The target is a recombinase family protein from Streptomyces: MRQSTARRTQSWMDRERADHARLYPHEVRIEVDPYGPLGAARRENLDRVVAQVRARGRNPRVCLYAPSFDGQVPRASLESAANYAERQSWQVGPQQFYTDPSGATAPQDRPGWSLVRQQVRAGFADGVVVITADVVSRQAAQYREELDWFEEHHGFIALVVSEPVTGLA

The starting binder is a 119-residue nanobody: EVQLVESGGGLVQPGRSLTLSCAASGFSVLIWTMGWYRQAPGKQRELVAAIDGDDKTYADSVKGRFTISRDNAKNSIYLQMNSLRPEDTALYYCARKNISNPGGGPNVWGQGTQVTVSS

Modelled complex:
Amino acid sequence: MRQSTARRTQSWMDRERADHARLYPHEVRIEVDPYGPLGAARRENLDRVVAQVRARGRNPRVCLYAPSFDGQVPRASLESAANYAERQSWQVGPQQFYTDPSGATAPQDRPGWSLVRQQVRAGFADGVVVITADVVSRQAAQYREELDWFEEHHGFIALVVSEPVTGLA
Amino acid sequence: EVQLVESGGGLVQPGRSLTLSCAASGFSVLIWTMGWYRQAPGKQRELVAAIDGDDKTYADSVKGRFTISRDNAKNSIYLQMNSLRPEDTALYYCARKNISNPGGGPNVWGQGTQVTVSS
Repeated sequence: MRQSTARRTQSWMDRERADHARLYPHEVRIEVDPYGPLGAARRENLDRVVAQVRARGRNPRVCLYAPSFDGQVPRASLESAANYAERQSWQVGPQQFYTDPSGATAPQDRPGWSLVRQQVRAGFADGVVVITADVVSRQAAQYREELDWFEEHHGFIALVVSEPVTGLA
Repeated sequence: EVQLVESGGGLVQPGRSLTLSCAASGFSVLIWTMGWYRQAPGKQRELVAAIDGDDKTYADSVKGRFTISRDNAKNSIYLQMNSLRPEDTALYYCARKNISNPGGGPNVWGQGTQVTVSS
């Protein structure tokens, strides 16, 4: 809660819990889980890659990725992803952040996301940090394709906010 | 490792100029709010200048005399200090803070560089 009238950009999760979203944890609803078991698969692969990297005597290196709006560098989202990586003791290089215009473009058609994949494929990054799964794709099939691609190339996708357990179709 | 290293301090006469430099490693100076703070003997550390994206903020006592800037390619920030006065004498620190937590203070500090303005 807050008493200040200042802008509350980081409080979007707090607002959802305080005003609206936190009211739903106890209600039984008929919902479709848009990601199904993909969250568990993502976490299992993340743990596997992190363990492998640490077994080689180093901490994971990651890229940051966020959608841009109005052609502006999405500094708040990138900062949040960077804070997440720092809490994990993961390394982020000063130039290892990528963006694409927000929109409905499939991940494979995004230049910024292609650069992320290039860093992982070349071994310069062990993974990428994004805020939510829908940053990768709101479509479960596309999200699954990206998770499979990252697993095949020994990289992970990390989310600052985990996949919703009870999502909507 | 996240680190800030200041340089450029020294002893100068009143009215002269100095440029302070702060090199960052382990993070991008573009993404975060960066600032210069100073602490004179016996006083609390105070904000001198901050840069947040393209927005620059200055303490009233230094407006028109000091300029903060950022060089993204060198991952560094600078403080150009003109028309220096004896009251500008202080240990100057580079600092990083979150833009997403405007009420919070800096979370990374450099070691400081001494500026002494004296005849």

Residues are numbered sequentially along each chain, not by an antibody scheme. All structures and binding outcomes here are computed, with no affinity measurements behind them.

The site centres on a helical stretch of the target, where charged Arg75, Glu79 and Glu86 lie among Leu78, Ala82 and Asn83, with Pro94 and Phe97 nearby. In the binder's CDR1, Ile31 and Trp32 rest against this stretch. Asp52 of CDR2 and Arg96 of CDR3 form salt bridges with target Arg75 and Glu86, respectively, and CDR3 residues 98 to 100 supply hydrogen bonds.

Trial 1 changes CDR1 and CDR3. With I31R and S100H, predicted binding weakens sharply. Binder Ile31 originally sits against target Leu78, Glu79 and Phe97, while Ser100 hydrogen-bonds to Glu79. The variant has no reliable pose. Placing a charge in a largely nonpolar patch and replacing a small hydroxyl with a ring could each be costly.

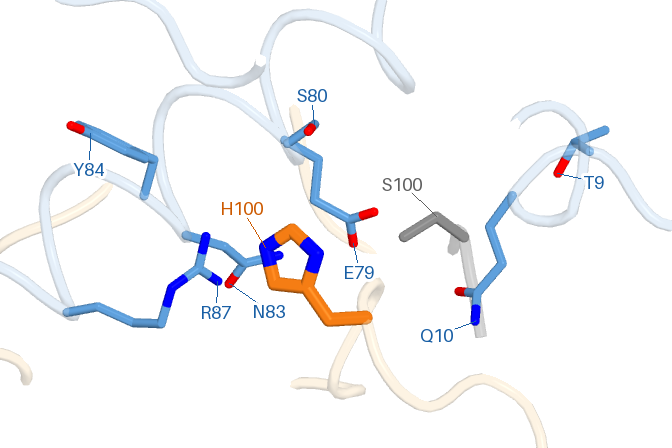
S100H is overlaid on the earlier pose near target Glu79 and Asn83, with the old side chain gray, the new one orange and target residues blue. Each close-up shows one of several predicted models, with close polar atoms joined by dashes; a bond that most other predictions lack is treated as absent in the text.

In trial 2, with S28D and L30E in place, the target is predicted to be engaged far worse than by the starting design. Binder Ser28 touches target Pro94, and Leu30 makes a backbone hydrogen bond to target Arg75. The variant cannot be placed with confidence, perhaps because two added carboxylates are hard to desolvate here.

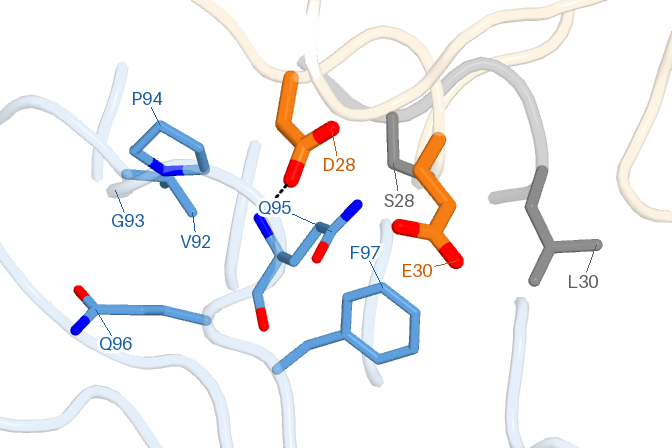
S28D and L30E are shown with target Pro94, Gln95 and Phe97.

Trial 3 modifies the binder through W32F and N107D, and its computed affinity rises greatly. Binder Phe32 keeps the tryptophan's contacts with target Glu79 and Ala82, but not those with Arg75 and Asn83. Binder Asn98 and Ile99 also lose some packing, and position 107 makes no lasting contact before or after. The smaller ring may fit the helix better, but the contacts do not explain the gain. Both changes carry forward.

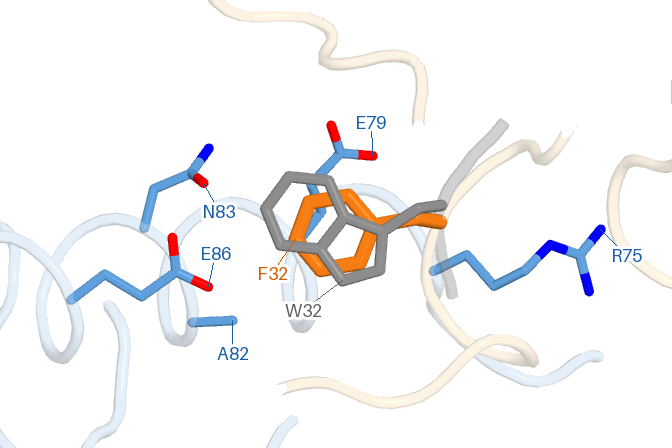
W32F is shown with target Glu79, Ala82 and Asn83.

For the G26W and I31E variant of trial 4, predicted affinity declines steeply against the best design so far. Binder Gly26 only grazes target Glu86 and Val92, whereas Ile31 lies against Leu78, Glu79 and Phe97. No dependable pose remains. A glutamate at 31 may be repelled by target Glu79, and tryptophan may not fit where glycine does.

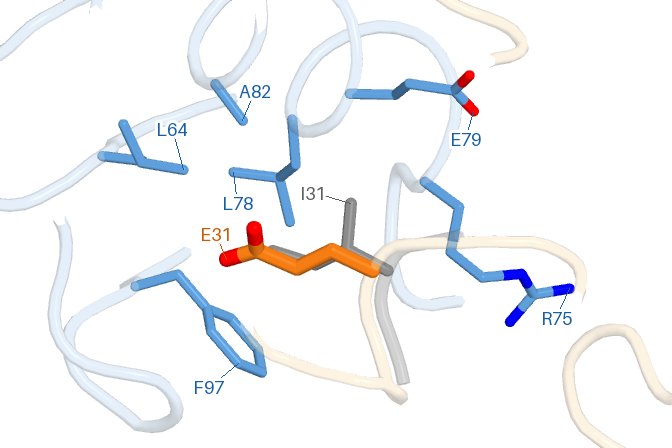
I31E is overlaid on the earlier pose near target Leu78, Glu79 and Phe97.

In trial 5, there is reason to expect that F32R and D52W make binding much weaker. The changes remove both the ring lying on target Glu79 and Ala82 and the carboxylate paired with target Arg75. Either loss could explain why the variant finds no convincing position.

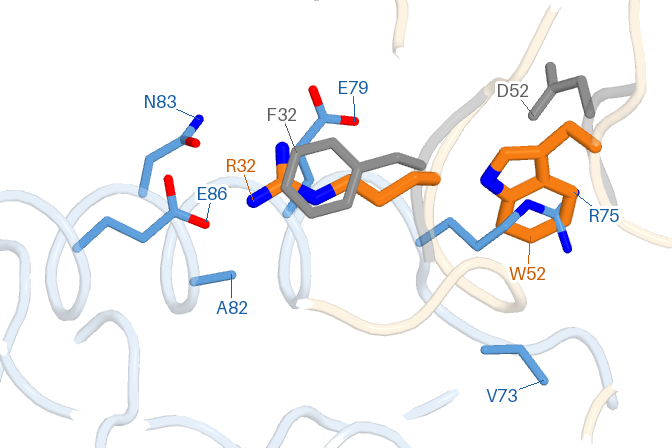
F32R and D52W are overlaid on the earlier pose near target Arg75, Glu79 and Ala82.

With L30K and F32Y, in trial 6, modelled binding weakens greatly. Beforehand, binder Leu30 rests on target Phe97, and Phe32 on target Glu79 and Ala82; afterwards the pose is uncertain. Both changes add polar groups, an amine and a hydroxyl, which may be costly to bury without partners.

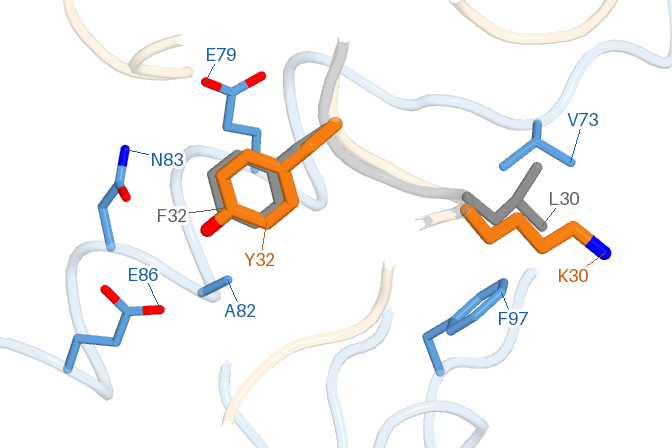
L30K and F32Y are overlaid on the earlier pose near target Val73, Ala82 and Phe97.

With N98Q and I99R in place in trial 7, the target is predicted to be engaged about as well as by the best design so far. Binder Gln98 preserves the hydrogen bond to target Asn83. Arg99 keeps the packing and backbone hydrogen bond with target Glu79 and also reaches target Arg75, where repulsion between like charges may offset the added contact. Neither change is kept.

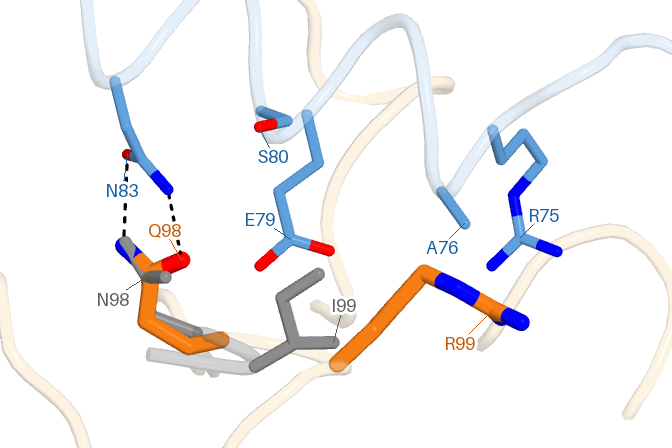
N98Q and I99R are shown with target Arg75, Glu79 and Asn83.

Trial 8 alters the binder through F27L and S28M, and its predicted affinity falls sharply. Binder Phe27 only brushes target Glu86, Val92 and Pro94, while Ser28 sits against Pro94. The variant has no trustworthy pose. The phenylalanine may support the shape of CDR1, or position 28 may lack room for methionine.

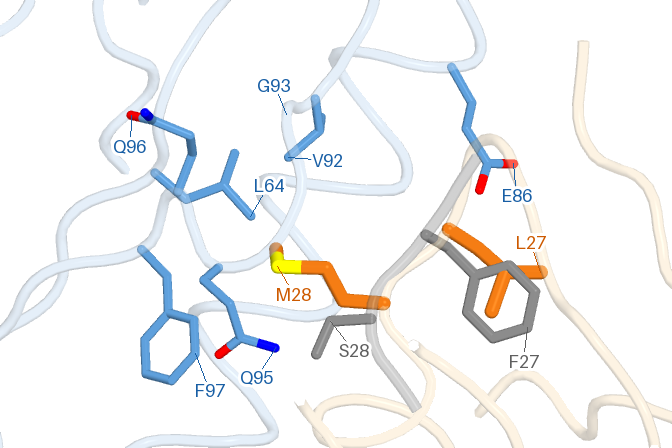
F27L and S28M are shown with target Glu86, Val92 and Phe97.

For the S28L and I31Y variant of trial 9, computed affinity declines greatly. Both changes enlarge contacting side chains, one facing target Pro94 and the other target Leu78, Glu79 and Phe97. Crowding is a plausible cause, although the new contacts cannot be assigned reliably.

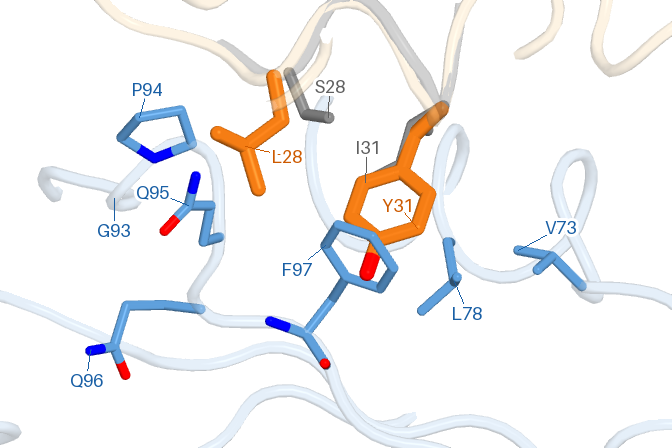
S28L and I31Y are overlaid on the earlier pose near target Leu78, Pro94 and Phe97.

In trial 10, N98Q and I99M are expected to make binding stronger. Binder Gln98 retains the hydrogen bond to target Asn83 and adds packing against Glu79. Met99 keeps the isoleucine's contacts with target Glu79 and extends to Arg75, while binder Ser100 regains its hydrogen bonds to Glu79. This variant differs from that of trial 7 only at position 99, suggesting that a long, flexible side chain serves better beside target Arg75 when it is uncharged. Both changes carry forward.

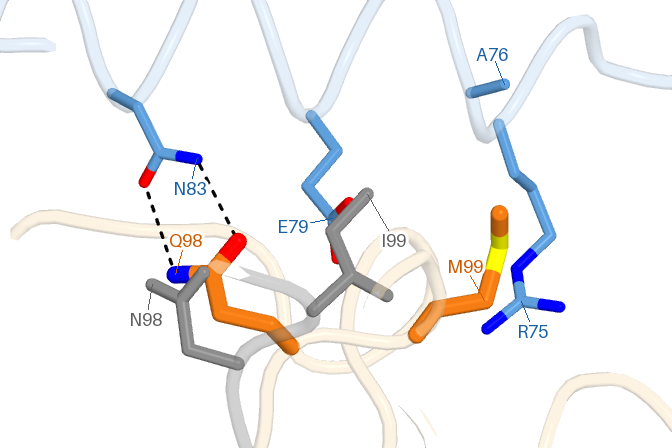
N98Q and I99M are shown with target Arg75, Glu79 and Asn83, the old binder overlaid on the new pose.

With L30F and F32I, in trial 11, predicted binding weakens severely. In the best design so far, Leu30 contacts target Val73 and Phe97 and makes a backbone hydrogen bond to Arg75, while Phe32 covers target Glu79, Ala82 and Asn83. The variant cannot be positioned reliably. Both replacements are hydrophobic, so shape probably matters at one or both positions.

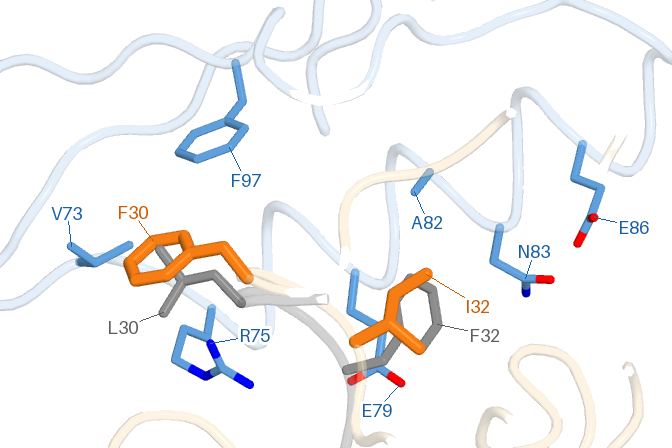
L30F and F32I are shown with target Val73, Glu79, Ala82 and Phe97.

With G53T and Q98R in place in trial 12, modelled engagement is far worse than for the best design so far. Binder Thr53 hydrogen-bonds to target Arg75, which the glycine hardly reaches. Arg98 keeps the glutamine's contacts with target Glu79 and Asn83 and adds a salt bridge to Glu86. These apparently favorable contacts do not account for the loss; loop strain or the cost of burying polar groups might.

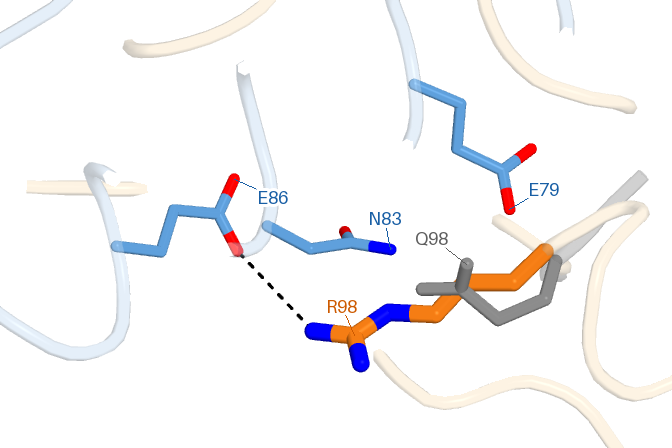
Q98R is shown with target Glu79, Asn83 and Glu86.

Trial 13 modifies the binder through I31V and R96S, and its computed affinity falls steeply. Valine shortens the side chain that meets target Leu78, Glu79 and Phe97, and serine cannot form the salt bridge to target Glu86. No clear pose emerges, and either change could be responsible.

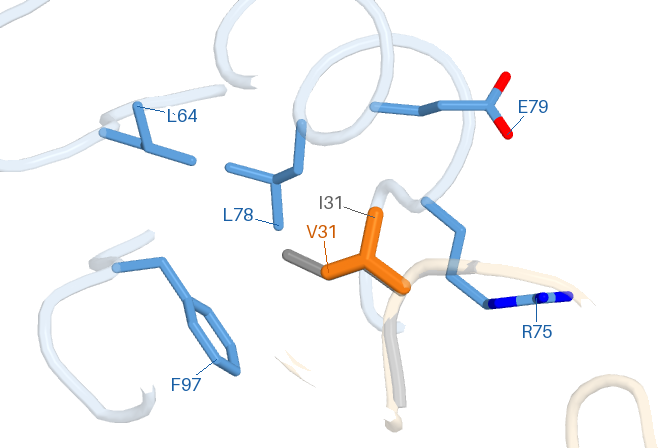
I31V is overlaid on the earlier pose near target Leu78, Glu79 and Phe97.

For the I31L and Q98H variant of trial 14, predicted affinity declines greatly. Binder Leu31 touches target Arg75 and Leu78 but loses Glu79, Phe97 and the backbone hydrogen bond to Arg75. His98 still bonds to target Asn83 but leaves Glu79. Binder Leu30 gains packing with target Arg75, and binder Val2 parts from target Glu86. Isoleucine's branching may suit this patch better, although its effect is not isolated.

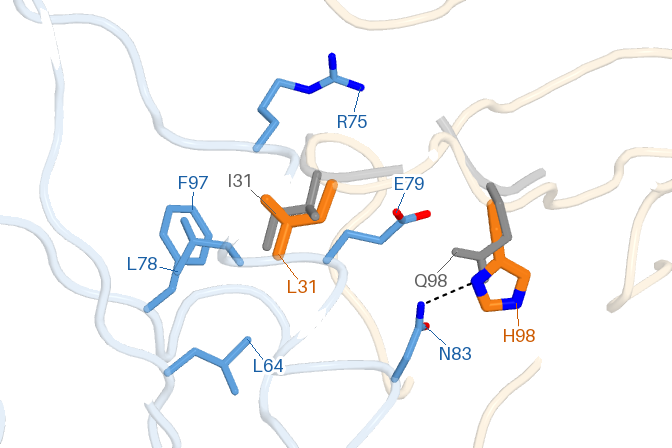
I31L and Q98H are shown with target Arg75, Leu78, Asn83 and Phe97.

In trial 15, there is reason to expect that K97R and M99R make binding weaker. Binder position 97 goes from a marginal contact with target Glu79 to no consistent contact. Arg99 keeps the methionine's contacts but brings a positive charge close to target Arg75, and binder Ile31 loses its backbone hydrogen bond to that residue. As in trial 7, repulsion is a plausible penalty.

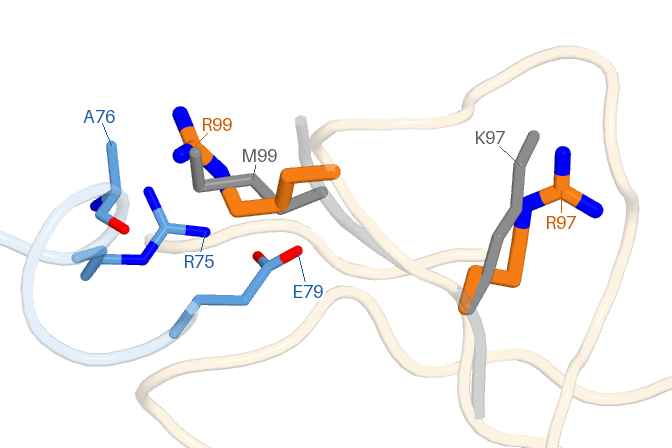
K97R and M99R are shown with target Arg75, Ala76 and Glu79.

The best design overall comes from trial 10, carries W32F, N98Q, I99M and N107D, and is predicted to bind far better than the starting design: EVQLVESGGGLVQPGRSLTLSCAASGFSVLIFTMGWYRQAPGKQRELVAAIDGDDKTYADSVKGRFTISRDNAKNSIYLQMNSLRPEDTALYYCARKQMSNPGGGPDVWGQGTQVTVSS

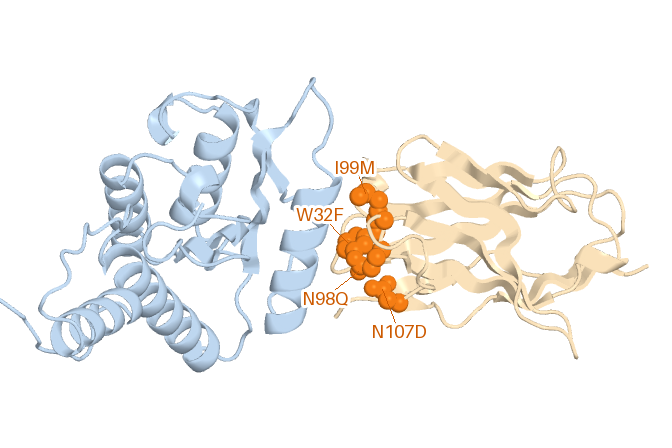
The final complex is shown with the target pale blue, the binder pale orange and the side chains that differ from the start as orange spheres.

Against this target, the predictions favor a closely fitted hydrophobic CDR1: Leu30 on target Val73 and Phe97, Ile31 on target Leu78, Glu79 and Phe97, and Phe32 across target Glu79, Ala82 and Asn83. They favor complementary charges around it, with binder Asp52 facing target Arg75 and binder Arg96 facing target Glu86. Further along CDR3, they favor a neutral amide at 98 for target Asn83, a flexible, uncharged side chain at 99 beside target Arg75, and a small hydrogen-bond donor at 100 for target Glu79.

Because the changes come in pairs, most single-position preferences remain inferences. The predictions disfavor variants that add charge to CDR1, enlarge binder Ser28, reshape Leu30 or Ile31, remove either salt bridge, or put arginine in place of Met99.